# Substitutions in a minibinder against an ImmA/IrrE family metallo-endopeptidase

The target was an ImmA/IrrE family metallo-endopeptidase, possibly a single domain of it: MNVKTLVETYKTANPFTLADNLGIEYHYVDFPDKLKGRIVVDDEEPIILLNESIKETPMKYFVMGHELKHALDHSDLLGYYSLCYGGKGKLEREANDFAEELMYYFQKEIA

The starting design was a 73-residue minibinder: MELNLDQIPGFEVRKVGNVLYIRPSDSPEARRAKERYVREHGSEDELRDPDERIIAYVLHAIREARRILRRLQ

Predicted starting complex, target first:
């Protein structure tokens, strides 16, 4: 599902509100500073993990959008592409592109 | 409402609303719990990367938290 369709469907570009509407869990973890966010899969359900260190910064919105793309479109492929097929760069680029576009809509929403 | 989940060795876990806040513990009990978990559930290759090891251990904490929360309902 692309960014424009999500924003029109749920009437927001806020990635936290989008995750809530989509039934995607997210939690905060005290990670090392290098690790801003990560997706994990439990019982075929994606769970977004965010570093607690970014919770009080605007960065959390971009990181959440990035992980949201993984949760929506990459969760069943992460183990195979990241480990077996060298596809990690492609999936990360897709997640960054998604987050950048989502933040474009979000900035207009909060302006 | 804030809820502390004291029953998860190796972690300090708080629940606020539907969101967990997960912080690794550095106690001797936590270290032994980590070692036991790695011995029983982790593959050597899967847990060789420090970042992947942290992620796998955090997922364990989430699973334990979910079990505790279901029993409270």
């Amino acid at each position: 599902m692309n960014v424009k369709t999500l924003v029109e469907t749920y009437k927001t570009a806020n990635p936290f509100t989008l995750a809530d509407n989509l039934g995607i869990e997210y939690h905060y973890v005290d990670f090392p500073d290098k690790l801003k966010g990560r997706i994990v899969v439990d019982d075929e359900e994606p769970i977004i993990l965010l570093n607690e260190s970014i919770k009080e910064t605007p960065m959390k919105y971009f990181v959440m959008g990035h992980e949201l793309k993984h949760a929506l479109d990459h969760s069943d492929l992460l183990g195979y592409y990241s480990l077996c097929y060298g596809g990690k760069g492609k999936l990360e680029r897709e997640a960054n592109d998604f987050a950048e576009e989502l933040m474009y809509y979000f900035q207009k929403e909060i302006a | 409402m804030e809820l502390n989940l004291d029953q998860i060795p190796g972690f300090e876990v708080r629940k606020v609303g539907n969101v967990l806040y997960i912080r690794p513990s550095d106690s001797p009990e936590a270290r032994r719990a980590k070692e036991r978990y790695v011995r029983e559930h982790g593959s050597e290759d899967e847990l060789r990367d420090p970042d992947e090891r942290i992620i796998a251990y955090v997922l364990h904490a989430i699973r334990e938290a979910r079990r505790i929360l279901r029993r409270l309902q």

The binder's third strand, Val19 to Pro24, lay along the target's Tyr26 to Asp30, pairing with it through backbone hydrogen bonds. Its second helix covered the target's Val29, Phe31 and Pro32 and formed salt bridges with the target's Glu25, Arg38 and Asp42.

All structures and binding effects here are model predictions, and experiments might show otherwise. Each step altered the working design, the best binder so far. Residues marked "target" belong to the enzyme, and all others to the binder.

## Ile22→Gln/Pro24→Ala/Ile54→Phe/Arg66→Lys

Ile22 touched target Val29, Pro24 target Asp30, and Ile54 target Phe31 and Pro32, while Arg66 paired with target Glu25 and Asp42. Predicted binding was severely impaired. The variant could not be placed reliably, and no single substitution could be blamed.

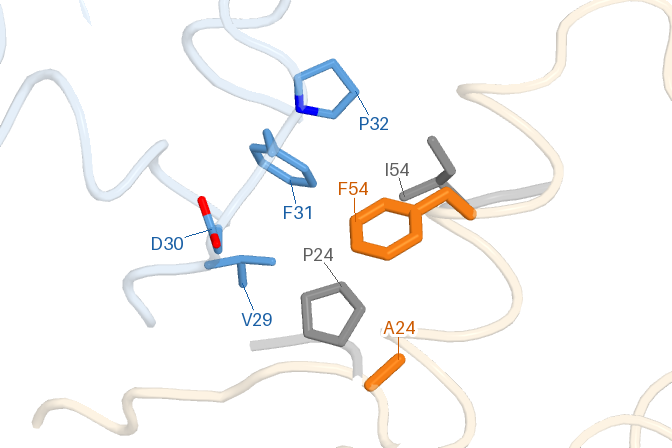
Ile54→Phe and Pro24→Ala near target Val29 to Pro32, with old side chains gray, new ones orange and target residues blue. Here and below, any dashes link polar atoms that lie close in one sampled model; only those that persist from model to model count as bonds in the text.

## Val19→Ala/Leu20→Phe/Pro24→Leu/Ile55→Glu

Val19 rested on target Tyr26 and Tyr28, Leu20 on target His27, Pro24 on target Asp30, and Ile55 on target Phe31 and Arg38. The modelled hold became much looser. Phe20 kept its contacts, but Ala19 and Leu24 largely disengaged. Glu55 left target Phe31 and replaced Glu52 as the partner of target Arg38. Lost packing probably contributed.

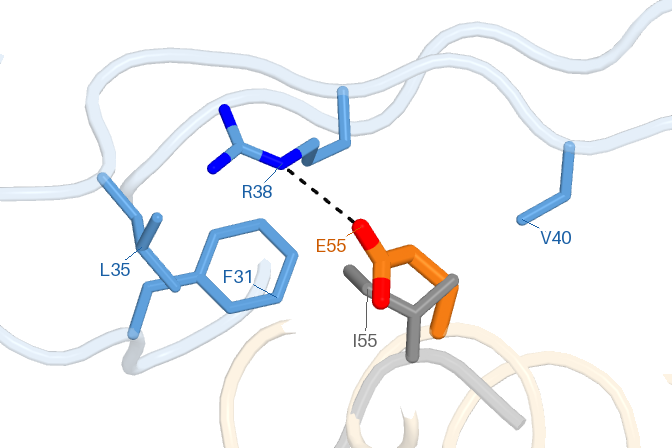
Ile55→Glu beside target Phe31, Leu35, Arg38 and Val40.

## Val19→Ala

Here Val19, against target Tyr26 and Tyr28, was replaced alone. Predicted binding deteriorated sharply. Ala19 made no lasting contact, suggesting that a methyl group was too small to cover these rings.

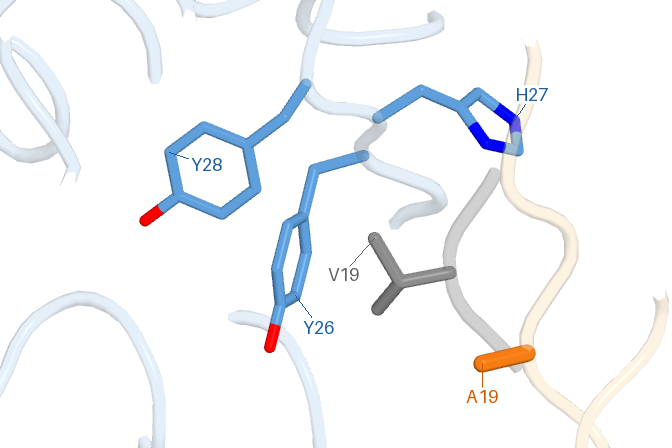
Val19→Ala beside target Tyr26, His27 and Tyr28.

## Val58→Phe

Val58 sat against target Val29. The variant seemed, in the model, to bind about as strongly as the working design, and was not kept. Phe58 also reached target Asp30 and Phe31, but Glu52 lost its salt bridge, perhaps offsetting the gain.

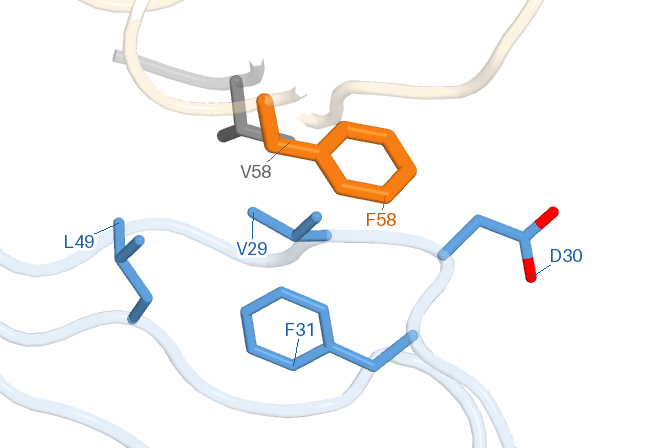
Val58→Phe among target Val29, Asp30, Phe31 and Leu49.

## Asp51→Leu/Ile54→Phe

Asp51 had no stable partner, while Ile54 touched target Phe31 and Pro32. Carrying both substitutions, the binder was expected to attach more firmly, and it became the working design. Leu51 met target Asp33 and Leu35, Phe54 added target Val29, and Val58 and Ile62 gained contacts. Broader hydrophobic burial probably helped, though the credit could not be divided.

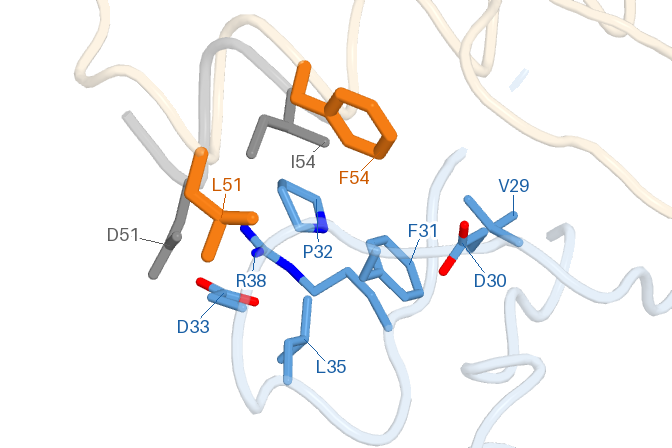
Asp51→Leu and Ile54→Phe against target Val29, Phe31, Pro32, Asp33 and Leu35.

## Tyr57→Lys

Tyr57, in the second helix, did not consistently touch the target. Computed binding was impaired. Lys57 also stayed clear, and Ile62 lost touch with target His27. The tyrosine may have supported the binder's own fold.

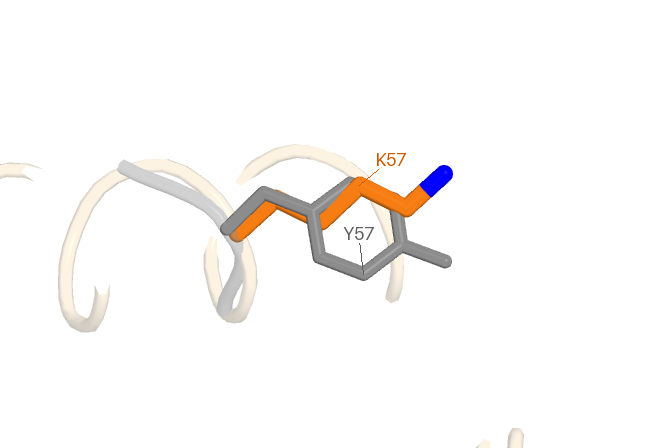
Tyr57→Lys, with no target residue close enough to show.

## Glu52→Met

Glu52 formed a salt bridge with target Arg38. The predicted hold tightened, and Met52 was carried forward. It gave up the bridge and settled against target Leu83, a nonpolar contact that may have been worth more than an exposed charge pair.

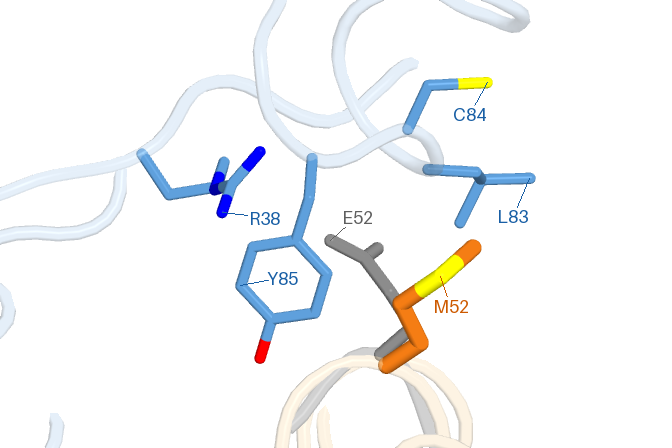
Glu52→Met near target Arg38, Leu83, Cys84 and Tyr85.

## Ile22→Val

Ile22 hydrogen-bonded through its backbone to target Tyr28 and Asp30, and leaned on target Val29. Modelled binding deteriorated. Val22 preserved the backbone bonds but lost the side-chain contact, so being one carbon shorter probably cost it packing.

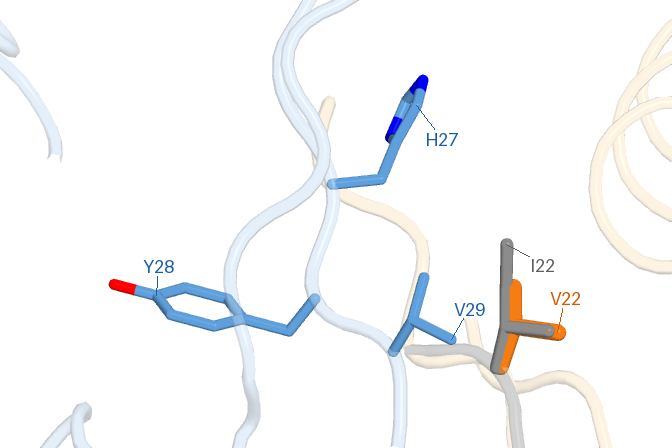
Ile22→Val beside target His27, Tyr28 and Val29.

## Asp49→Glu/Leu51→Met

Asp49 lay in a loop without a regular partner, and Leu51 touched target Leu35. The variant appeared to bind less strongly in the model. Glu49 remained unengaged, while Met51 spread over target Pro32, Asp33 and Leu35. These contacts did not explain the decline.

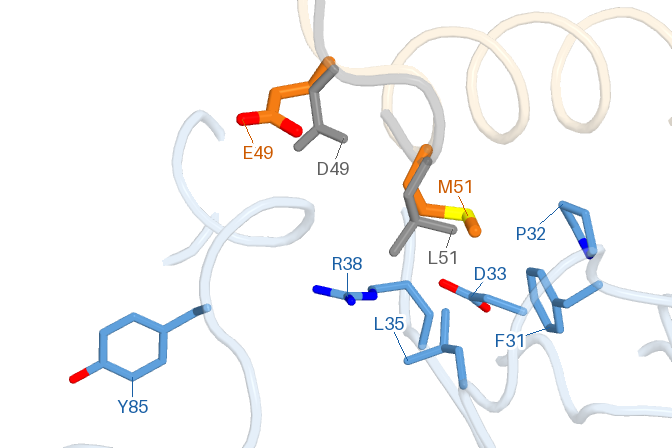
Asp49→Glu and Leu51→Met with target Pro32, Asp33, Leu35 and Tyr85.

## Asp49→Phe

Asp49, still making no lasting target contact, was now changed alone. With phenylalanine there, the binder was expected to attach far less firmly. Phe49 found no partner, and Phe54 lost target Pro32. Aspartate often stabilizes the start of a helix, and may have done so here.

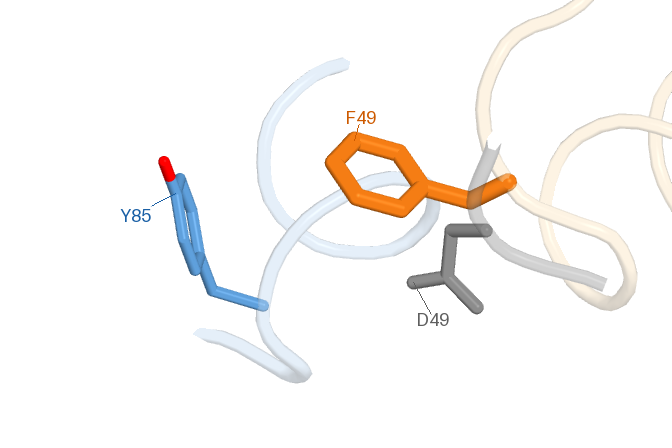
Asp49→Phe near target Tyr85.

## Arg63→Leu/Arg66→Gln

Both arginines formed salt bridges with target Asp42, and Arg66 also with target Glu25. Predicted binding was greatly impaired. No dependable binding position emerged, plausibly because neutral side chains could not complement this acidic patch.

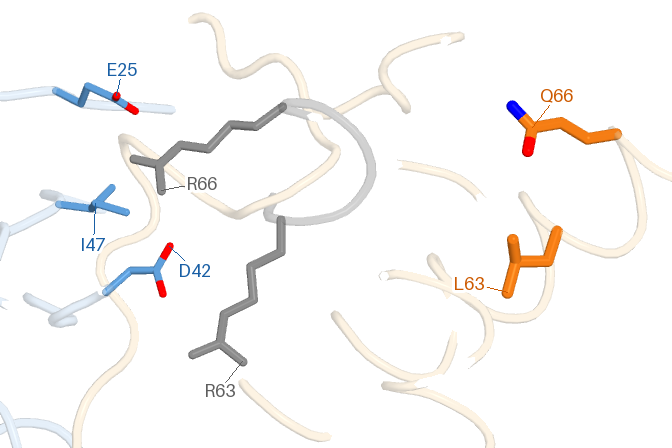
Arg63→Leu and Arg66→Gln, laid onto the earlier design's pose, near target Glu25, Asp42 and Ile47.

## Asn4→Val/Asn18→Arg/Leu47→Ile/Met52→Glu

Asn4 and Leu47 had no persistent target contacts, Asn18 grazed target Tyr26 and His27, and Met52 touched target Leu83. The modelled hold tightened, and all four substitutions entered the working design. Glu52 regained target Arg38, Arg18 brushed target Asp20 and His27, and Val4 and Ile47 stayed uninvolved. Since methionine had outperformed glutamate when tested alone, the other substitutions may have supplied the gain, though the contacts did not show how.

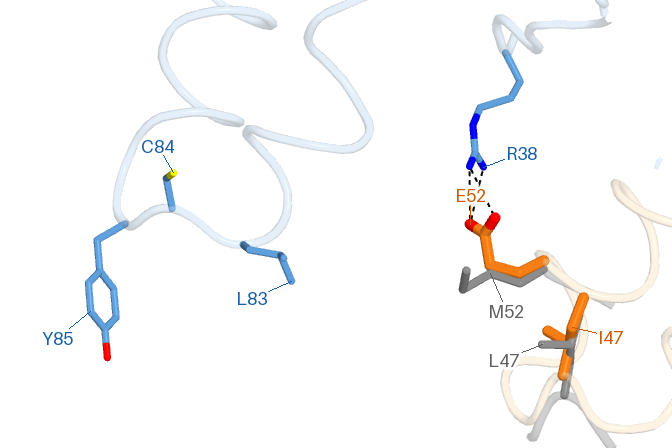
Met52→Glu and Leu47→Ile near target Arg38, Leu83, Cys84 and Tyr85.

## Pro24→Phe

Pro24 rested against target Asp30. Computed binding deteriorated greatly. Phe24 made a backbone hydrogen bond to that residue instead, while Phe54 lost target Pro32. Proline's compact, rigid ring probably suited the end of this strand better.

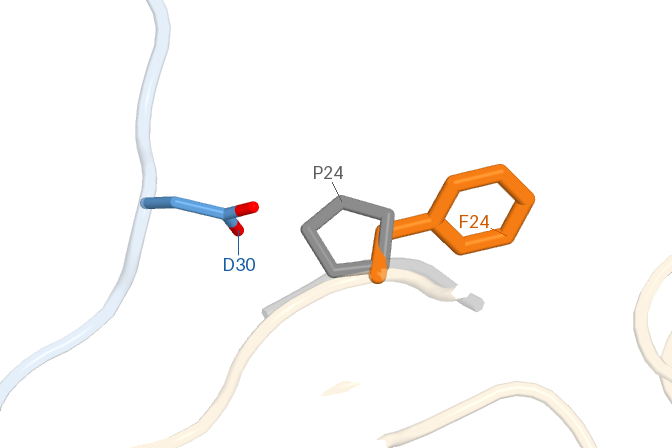
Pro24→Phe beside target Asp30.

## Arg23→Glu/Leu59→Ile

Arg23 touched target Asp30 and paired with target Glu52, and Leu59 touched target Asp42. The variant seemed to bind about as strongly in the model, and the working design stayed unchanged. Glu23 nearly disengaged, while Ile59 added target Val40. Arg14 took over the bridge to target Glu52, possibly compensating, although this brought it near the like-charged target Lys55.

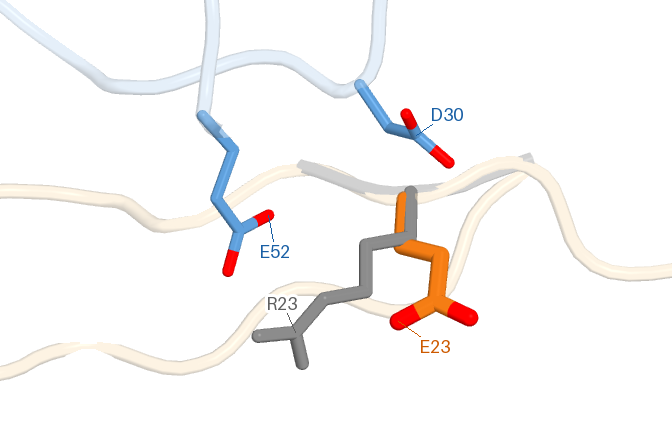
Arg23→Glu near target Asp30 and Glu52.

## Arg48→Ser/Tyr57→Phe

Neither Arg48 nor Tyr57 consistently reached the target. With both replaced, the binder was expected to attach less firmly. The new residues were equally uninvolved, and Val58 and Ile62 even gained contacts, so the interface offered no explanation.

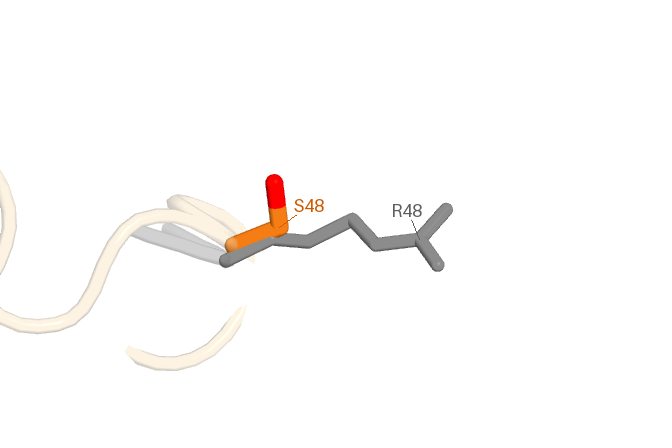
Arg48→Ser, with no target residue within range.

## Leu20→Phe/Ile22→Val/Ile62→Leu/Arg66→Met

Leu20 touched target His27, Ile22 target Val29, and Ile62 target Ile47, while Arg66 bridged to target Glu25 and Asp42. Predicted binding was impaired. Phe20 and Val22 retained their contacts, Leu62 shifted to target His27, and Met66 only skimmed the acidic pair. The lost salt bridges may have contributed, as may Val22, already unfavorable alone.

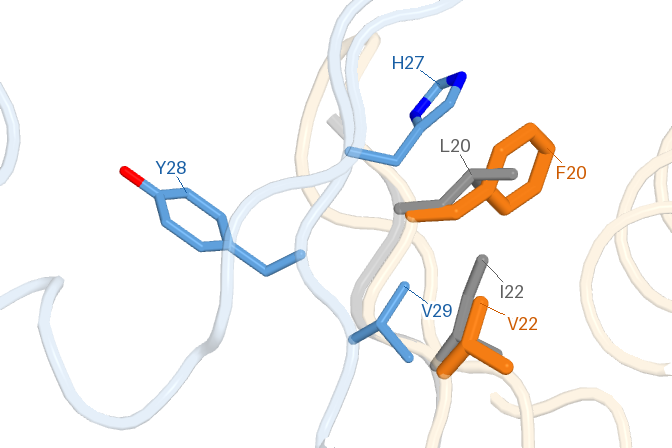
Leu20→Phe and Ile22→Val along target His27, Tyr28 and Val29.

## Val19→Asn/Ile22→Trp/Pro24→His/Arg66→Glu

Val19, Ile22 and Pro24 lined the target strand from Tyr26 to Asp30, and Arg66 paired with target Glu25 and Asp42. The modelled hold became far looser. The strand appeared to slip: Arg18 now paired with target Tyr28, and Asn19 hydrogen-bonded to target Glu52 and Lys55. Trp22 and His24 made little or no contact, and Glu66 sat near target Glu25, probably repelling it.

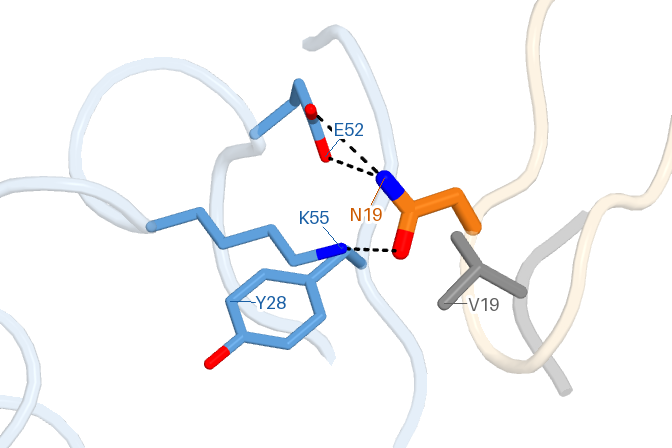
Val19→Asn near target Tyr28, Glu52 and Lys55, with the old binder laid onto the new pose.

## Leu20→Trp/Ile22→Ala/Leu59→Ile/Ile62→Met

These residues touched target His27, Val29, Asp42 and Ile47, respectively. Predicted binding deteriorated sharply. Trp20 and Ala22 kept the strand pairing, while Ile59 moved to target Val40 and Met62 to target His27. Val19, Arg23 and Phe54 all lost contacts, suggesting that the altered side-chain sizes disturbed packing across the interface.

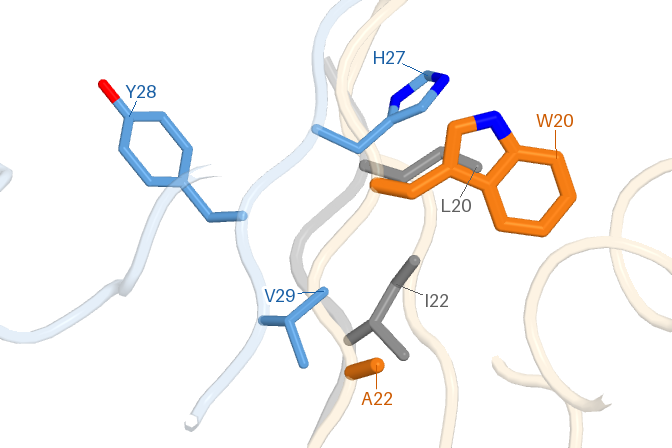
Leu20→Trp and Ile22→Ala along target His27, Tyr28 and Val29.

## The resulting design

The best design carried Asn4→Val/Asn18→Arg/Leu47→Ile/Asp51→Leu/Ile54→Phe. It had a confidently modelled interface and was predicted to bind far better than the start.

Its sequence was: MELVLDQIPGFEVRKVGRVLYIRPSDSPEARRAKERYVREHGSEDEIRDPLERFIAYVLHAIREARRILRRLQ

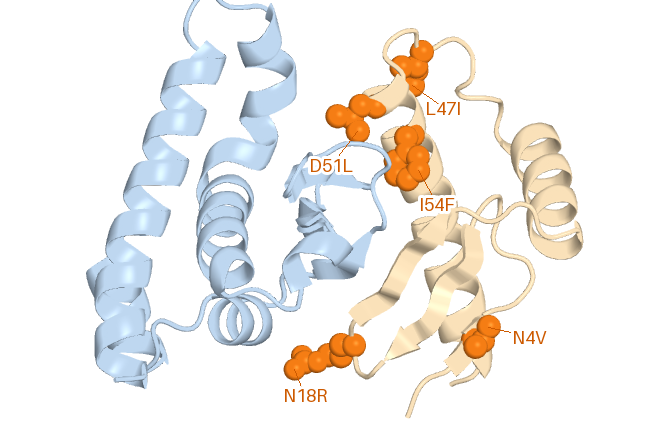
The final complex, target pale blue and binder pale orange, with side chains that differ from the start as orange spheres.

## What this target wants

The predictions favor a strand paired with target Tyr28 and Asp30, carrying a branched nonpolar residue at 19, isoleucine at 22 and proline at 24. Alanine at 19, valine at 22 and phenylalanine at 24 each weakened modelled binding on their own.

On the helix, they favor hydrophobic cover for target Val29, Phe31, Pro32 and Leu35, supplied by Leu51 and Phe54 together with Ile55 and Val58. Arginines at 63 and 66 appear to suit target Glu25 and Asp42, although neither was changed alone. Position 52 can use glutamate against target Arg38 or methionine against target Leu83, and 58 tolerates phenylalanine.

The predictions argue against stripping positive charge from beside the acidic patch, and against replacing Asp49 or Tyr57, which mattered despite having no stable contact with the target.